# Side-Chain Chemistry of a Two-Helix Interface on 6-Carboxy-5,6,7,8-tetrahydropterin Synthase

The target, 6-carboxy-5,6,7,8-tetrahydropterin synthase from Thermoflavifilum, poses a mixed chemical problem. Its binding site places greasy side chains beside histidines, charged groups and exposed backbone, so a binder must bury hydrophobic surface without leaving polar groups unsatisfied. The binder is a 74-residue minibinder that meets this site mainly with two helices. All structures and outcomes here are computed by a prediction model, and none has been tested in the laboratory.

Target sequence: MNRVRVTRVFHFEAAHALYGYDGKCRHIHGHGYELHVTLMGEPLQDPSHPKQGMVMDFGDIKQCIQQHIIEQFDHALLLCKHTPFIELADALQQHTDRIVWLDYTPTCENLVIDFARRIQSVLPAHVQLHHLTLYETPSSYASWYAEDQPA

Starting binder sequence: GHHGRPGELANDEEIIRLLKEFIESLRDFIAAPARDDDGDDEEDRESSRKFAQRLLEIFQKALEDIEERARRAQ

Co-folded model of the target and the binder:
Amino acid sequence: MNRVRVTRVFHFEAAHALYGYDGKCRHIHGHGYELHVTLMGEPLQDPSHPKQGMVMDFGDIKQCIQQHIIEQFDHALLLCKHTPFIELADALQQHTDRIVWLDYTPTCENLVIDFARRIQSVLPAHVQLHHLTLYETPSSYASWYAEDQPA
Amino acid sequence: GHHGRPGELANDEEIIRLLKEFIESLRDFIAAPARDDDGDDEEDRESSRKFAQRLLEIFQKALEDIEERARRAQ
């Protein structure tokens, strides 16, 4: 049995404001995010399968990530709904539907945790999420590894 | 009846303050020159400015709406 990792890289742009952050708690910061998605599994062995020889078709990986992450987060403003920012919701919703109200502070760390859960909920049974790395700048990133999580 | 919930006018003042702070932050972002470590591609930088400009327009309209509401309540 040979288990192989396959990686696909994605880009999206988003802005966030972090309430209570060190003296800049209401400032909007924009980031060009780069998401590295690494999946793992045995390449499909059934010679009659249309995807035989693949862990997961790279086009299917693309469609999965686009549908469950990129379409929601690209060109969106990310705000935690458990902060005073929620007071802006009524005023803003009259002018845009591109606000993502999150149950957590939208740090790189929390985003990559959320992305891992979204991906895991939709992967085929023979494919496992190995890890994610989310860059918020070229020099700053957070990684989530399945092996680091409690059993 | 009286529907003056505690903090209703203070709530508008807080919303106005937040919107003005975000508008200033967006103006600073739009005005900033290209960054050394952000990939310096002019097309990528222009896309980021266009995104920020759309947000700025949204916040400005929201501010106008709240300010009008606040004036009418006086």

On the target, F85, L88, A91 and L92 supply hydrophobic helix surface, while I28 and L77 add greasy strand and loop positions. Around them lie E13, R26, H75, H95 and the backbone of the G30 region. Each variant is compared with the parent, the best design so far; its mutations are carried forward only if it replaces the parent.

## The first helix along R26, I28 and L88

The first variant is E21Q/S25I, on the binder's first helix. In the parent, E21 forms a salt bridge with target R26, and the side chain of S25 hydrogen-bonds to the backbone of I28 while touching H27. The variant is predicted to bind far worse. The model no longer places the binder reliably, so there are no new contacts to compare. Losing a charge pair and a polar contact together may contribute, but the two mutations cannot be separated.

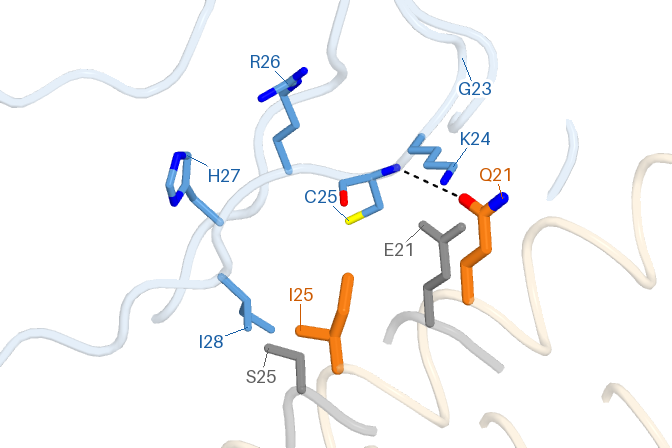
Close-up of E21Q/S25I near target residues G23, K24, C25, R26, H27 and I28, with the old side chains gray, the new ones orange and the target's residues blue. In every panel, a dashed line is a polar contact in that particular model; the text goes by what most predictions agree on, which may be fewer bonds.

L19K changes a first-helix leucine that rests against target L88. This variant scores far below the parent, and again the binder has no dependable predicted position. A likely reason is that lysine brings a positive charge to a spot where leucine met a hydrophobic partner.

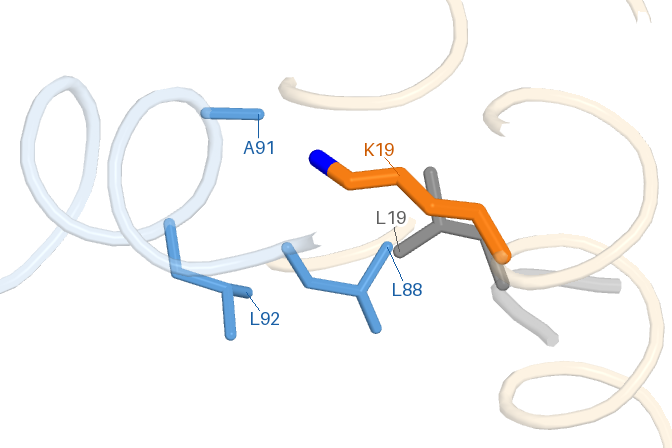
Close-up of L19K with target residues L88, A91 and L92.

## The second helix from L92 to E13

F59Y alters the second helix where the parent's phenylalanine sits among target I28, L77 and L92. Computed binding goes down sharply, and the predicted placement becomes unreliable. Tyrosine keeps the aromatic ring but adds a polar hydroxyl, which is probably poorly suited to these three hydrophobic neighbors.

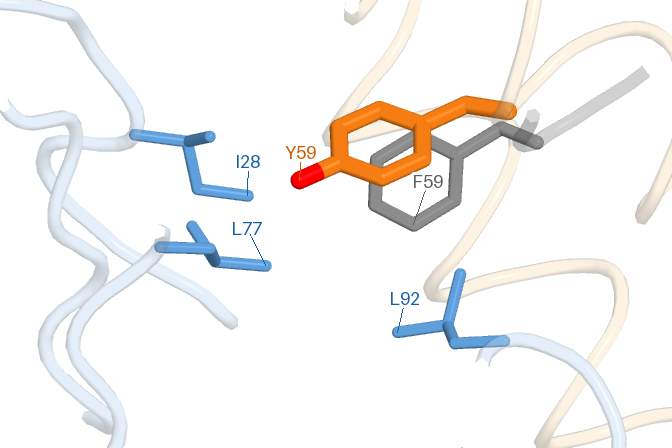
Close-up of F59Y with target residues I28, L77 and L92.

S47Y lies near the start of the same helix, where the parent's serine makes only marginal contact with target E13 and H75. Predicted affinity is essentially unchanged. Y47 still grazes E13 but no longer reaches H75, and I15 elsewhere loses its contact with L88. The larger aromatic side chain seems to find little extra surface here.

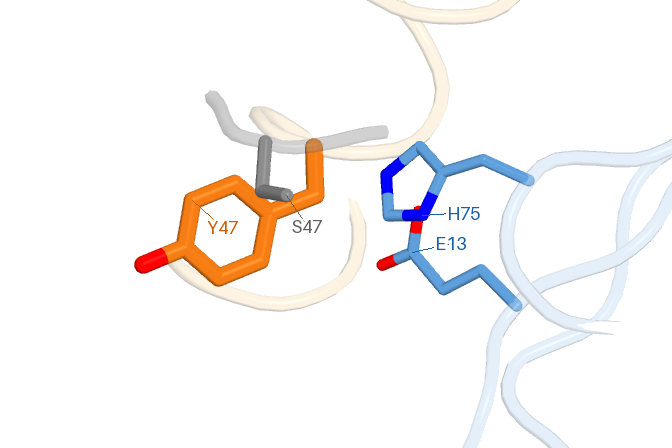
Close-up of S47Y with target residues E13 and H75.

## Both helices around the hydrophobic center

F22Y/L26D returns to the first helix. The parent's F22 reaches target A17, R26, I28, F85 and L88, and L26 lies against I28. The variant is computed to be unfavorable relative to the parent. Y22 keeps I28, F85 and L88 but loses A17 and R26, while D26 has no lasting contact with the target; I58 gains a contact with H95. Putting an acid where leucine met I28 is a plausible cost, though the pair leaves each mutation's share unknown.

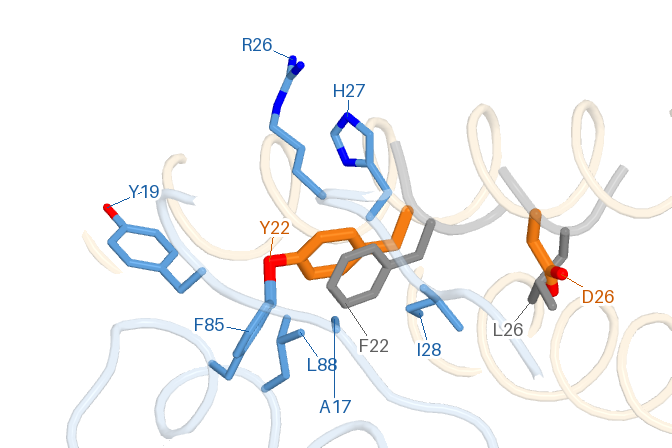
Close-up of F22Y/L26D with target residues A17, Y19, R26, H27, I28, F85 and L88.

L55Q/I58M changes two second-helix positions. In the parent, L55 lightly touches target A15 and L77, and I58 contacts T96. The variant is predicted to bind far worse. Q55 retains only a faint contact with L77, whereas M58 reaches both H95 and T96. Around them, F59 loses I28, S25 loses its hydrogen bond to the I28 backbone, and S48 exchanges its bond to E13 for one to the G30 backbone. Polar glutamine near L77 may be part of the problem, but the double mutation does not prove it.

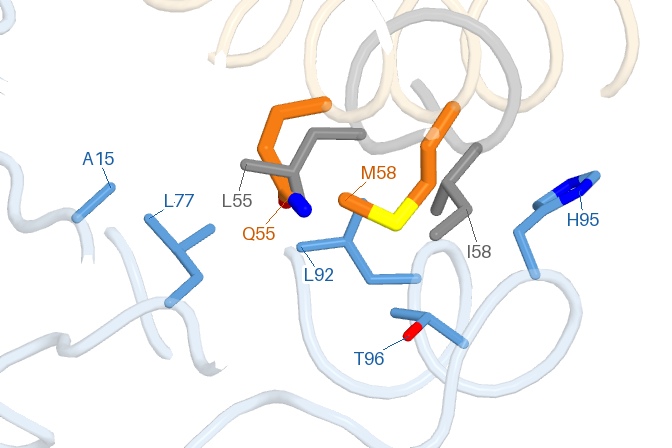
Close-up of L55Q/I58M with target residues A15, L77, L92, H95 and T96.

## The second helix beside H75 and G30

F51H replaces a second-helix phenylalanine that lies against target E13, A14, A15, H75 and A76. The variant scores above the parent and becomes the new parent, so H51 is carried forward. H51 keeps all five contacts, and its side chain adds a hydrogen bond to the H75 backbone. That bond offers a likely reason: histidine remains aromatic while giving this partly polar site a polar partner. Nearby, F29 gains H29, S48 gains G30 and L55 gains firmer contact with L77, although I15 loses L88, L18 loses F85 and F59 loses I28.

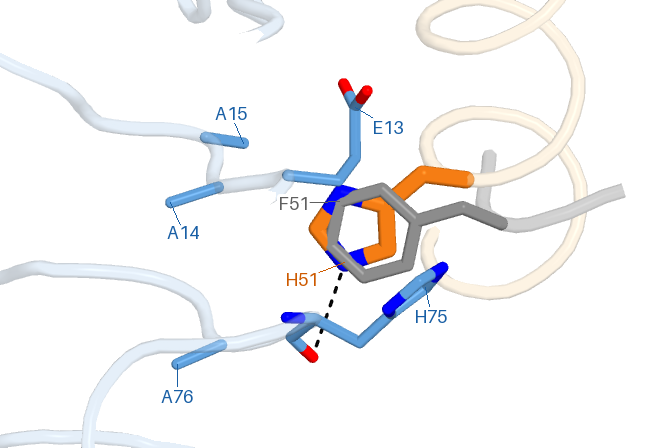
Close-up of F51H with target residues E13, A14, A15, H75 and A76.

L55F/I66M again acts on the second helix, where the parent's L55 contacts target L77 and I66 contacts A91. Predicted affinity decreases. F55 touches A76 as well as L77, M66 keeps A91, and R54 gains a hydrogen bond to the H75 backbone. Against these gains, S25 loses its bond to the I28 backbone and F29 loses H29 and G30. The larger phenylalanine may disturb the fit, but the contacts do not settle the matter or divide the effect between the mutations.

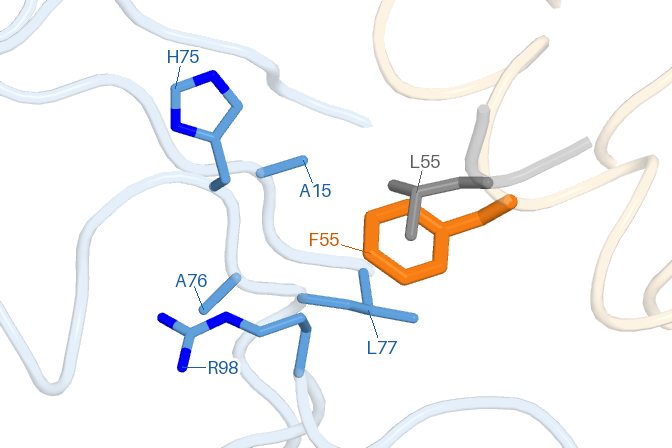
Close-up of L55F with target residues A15, H75, A76 and L77, and R98.

S48E concerns a second-helix serine that hydrogen-bonds to target E13 and touches G30. The variant is predicted to bind worse than the parent. E48 touches G30 and H31, and its side chain bonds to the G32 backbone, but the bond to E13 is gone and H51 loses contact with E13 too. Repulsion between two acidic side chains is a reasonable explanation.

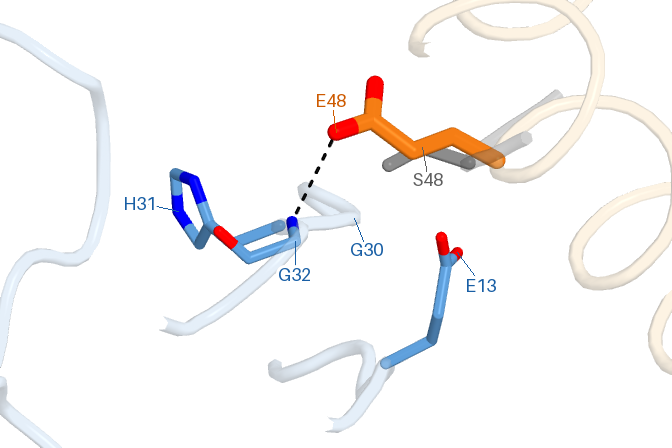
Close-up of S48E with target residues E13, G30, H31 and G32.

L55A tests position 55 alone, starting from the same leucine contact with target L77. Computed binding goes down. The binder shifts in the model: A55 meets I28 instead of L77, F22 loses I28, and E21 loses its salt bridge with R26. S25 also trades its bond to the I28 backbone for one to H27. The smaller side chain probably fills the space beside L77 less well.

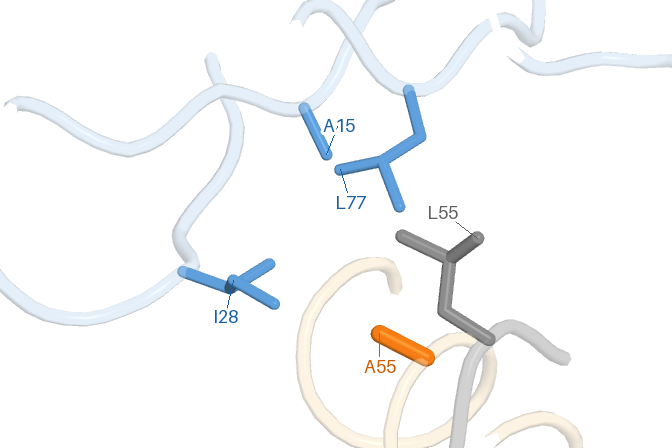
Close-up of L55A with target residues A15, I28 and L77.

## The loop at S139 and the outer helix surfaces

D38E lies in the loop between the binder's helices, where the backbone of D38 hydrogen-bonds to target S139. This variant scores about level with the parent. E38 preserves the same backbone bond, and the mutation also keeps the negative charge, so little of the local chemistry changes.

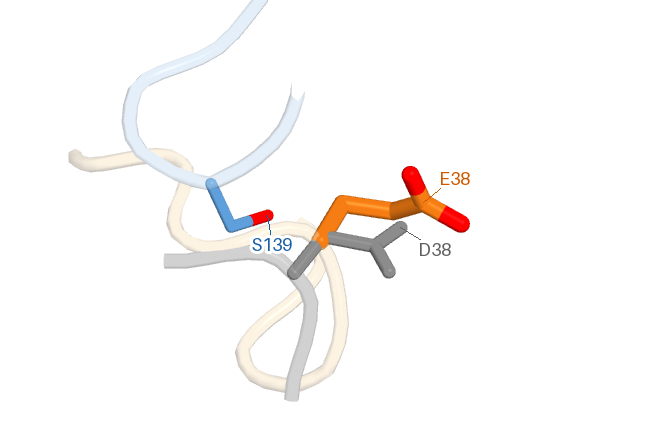
Close-up of D38E with target residue S139.

S25K replaces the first-helix serine whose side chain bonds to the backbone of target I28. Predicted affinity stays about the same. K25 gives up that bond but lies against I28; contact through lysine's long carbon chain may compensate.

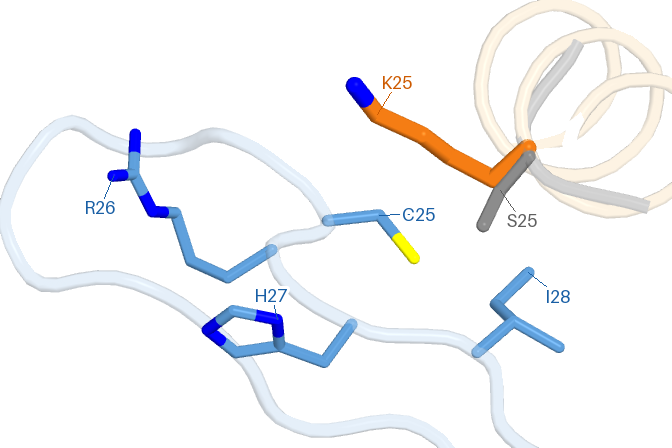
Close-up of S25K with target residues C25, R26, H27 and I28.

E68A is near the end of the second helix, at a residue with no lasting target contact in the parent. The variant is computed to be neither favorable nor unfavorable by any clear amount. A68 makes no lasting contact either, which fits a position outside the working interface.

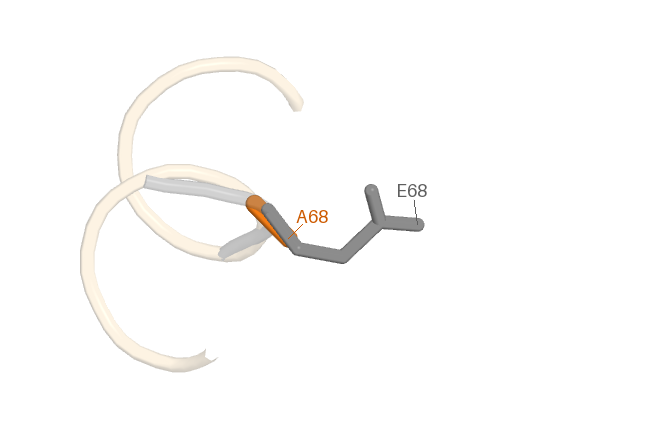
Close-up of E68A, where no target residue is near enough to be drawn.

## Two helices facing I28

L26A/A52L changes one residue on each helix. The parent's L26 contacts target I28, while A52 has no lasting contact. The variant is predicted to bind better, and both mutations pass into the new parent. A26 leaves I28, but L52 now meets it; F59 regains I28 and L18 regains F85. E21 loses its salt bridge with R26, so that interaction is not essential to the gain. Moving the hydrophobic contact to the second helix may help, but the mutations were not tested separately.

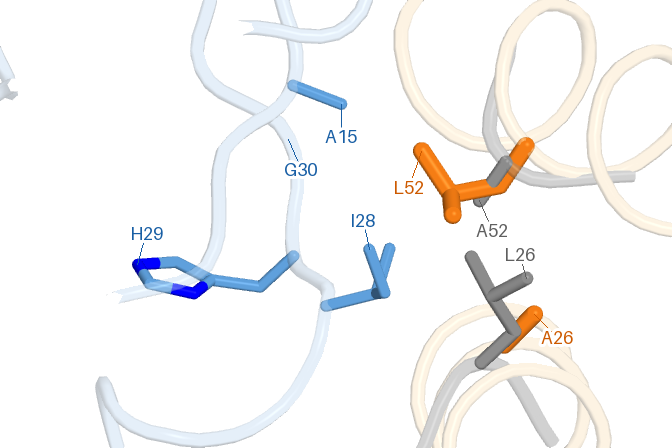
Close-up of L26A/A52L with target residues A15, I28, H29 and G30.

H51N/F59Y modifies two second-helix positions. The parent's H51 contacts target E13, A14, A15, H75 and A76 and bonds to the H75 backbone; F59 sits against I28, L77 and L92. The variant scores far below the parent. N51 keeps only H75, without the bond, and Y59 loses I28. L55 also loses L77, while I58 gains H95. Asparagine's smaller, nonaromatic side chain and tyrosine's added polarity are both plausible liabilities, with their shares unresolved.

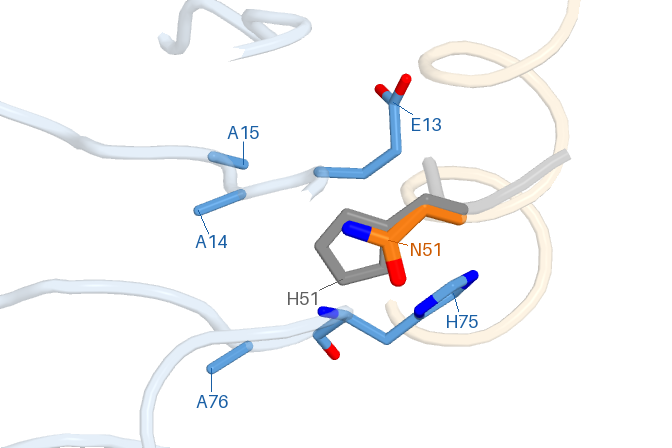
Close-up of H51N with target residues E13, A14, A15, H75 and A76.

## The connecting loop at S139

D38S revisits the loop residue whose backbone bonds to target S139. Computed binding shows no meaningful change. S38 has no lasting contact with the target, so even the loss of this bond appears to matter little in the model.

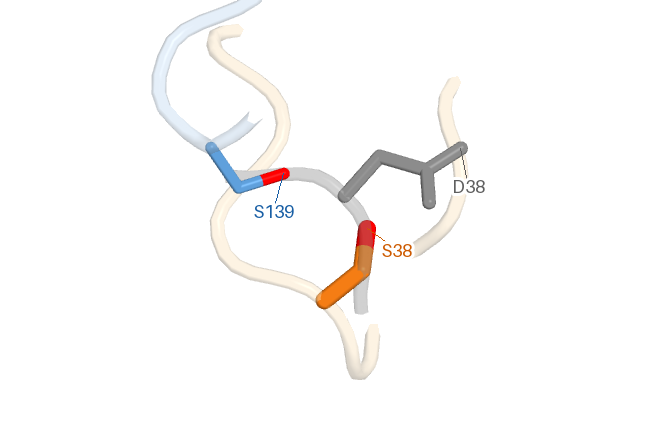
Close-up of D38S with target residue S139.

## The best predicted design

The best design carries F51H, L26A and A52L, and is predicted to bind far better than the starting binder.

Final binder sequence: GHHGRPGELANDEEIIRLLKEFIESARDFIAAPARDDDGDDEEDRESSRKHLQRLLEIFQKALEDIEERARRAQ

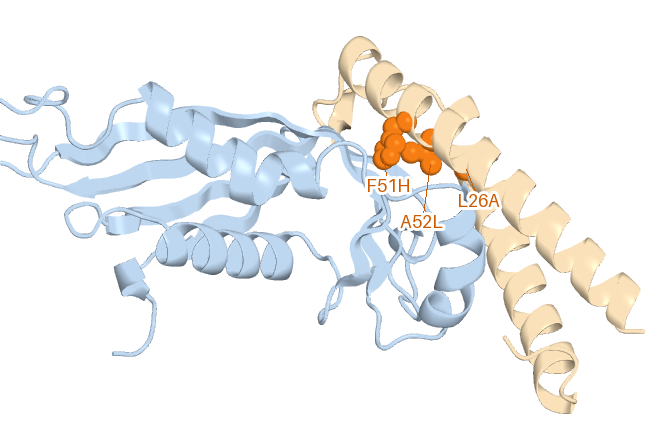
The whole final complex, with the target pale blue, the binder pale orange and the side chains that differ from the start shown as orange spheres.

## What this target wants from a binder

The predictions favor a hydrophobic core with polar groups placed at its edge. On the first helix, L19 should stay greasy against target L88, since lysine there is strongly disfavored. F22 serves the surface around I28, F85 and L88, though its tyrosine variant was tested only with L26D. On the second helix, F59 suits I28, L77 and L92; tyrosine fares far worse alone and again when paired with H51N. Position 55 favors leucine beside L77: alanine alone lowers the prediction, and glutamine and phenylalanine appear only in unfavorable pairs.

Position 51 favors an aromatic side chain that can also hydrogen-bond, which histidine provides beside H75. Serine at 48 suits E13 better than glutamate does. For I28, the best design uses leucine at 52 with alanine at 26, a combination supported only as a pair.

Avoid placing charge against the greasy helix surface or a second acid beside E13. More contacts alone are no guarantee, as L55F/I66M shows. Positions 38, 47 and 68 offer little leverage in the changes tried, and S25 tolerates lysine. One untested concern remains: binder R35 lies near target K24, with both positively charged.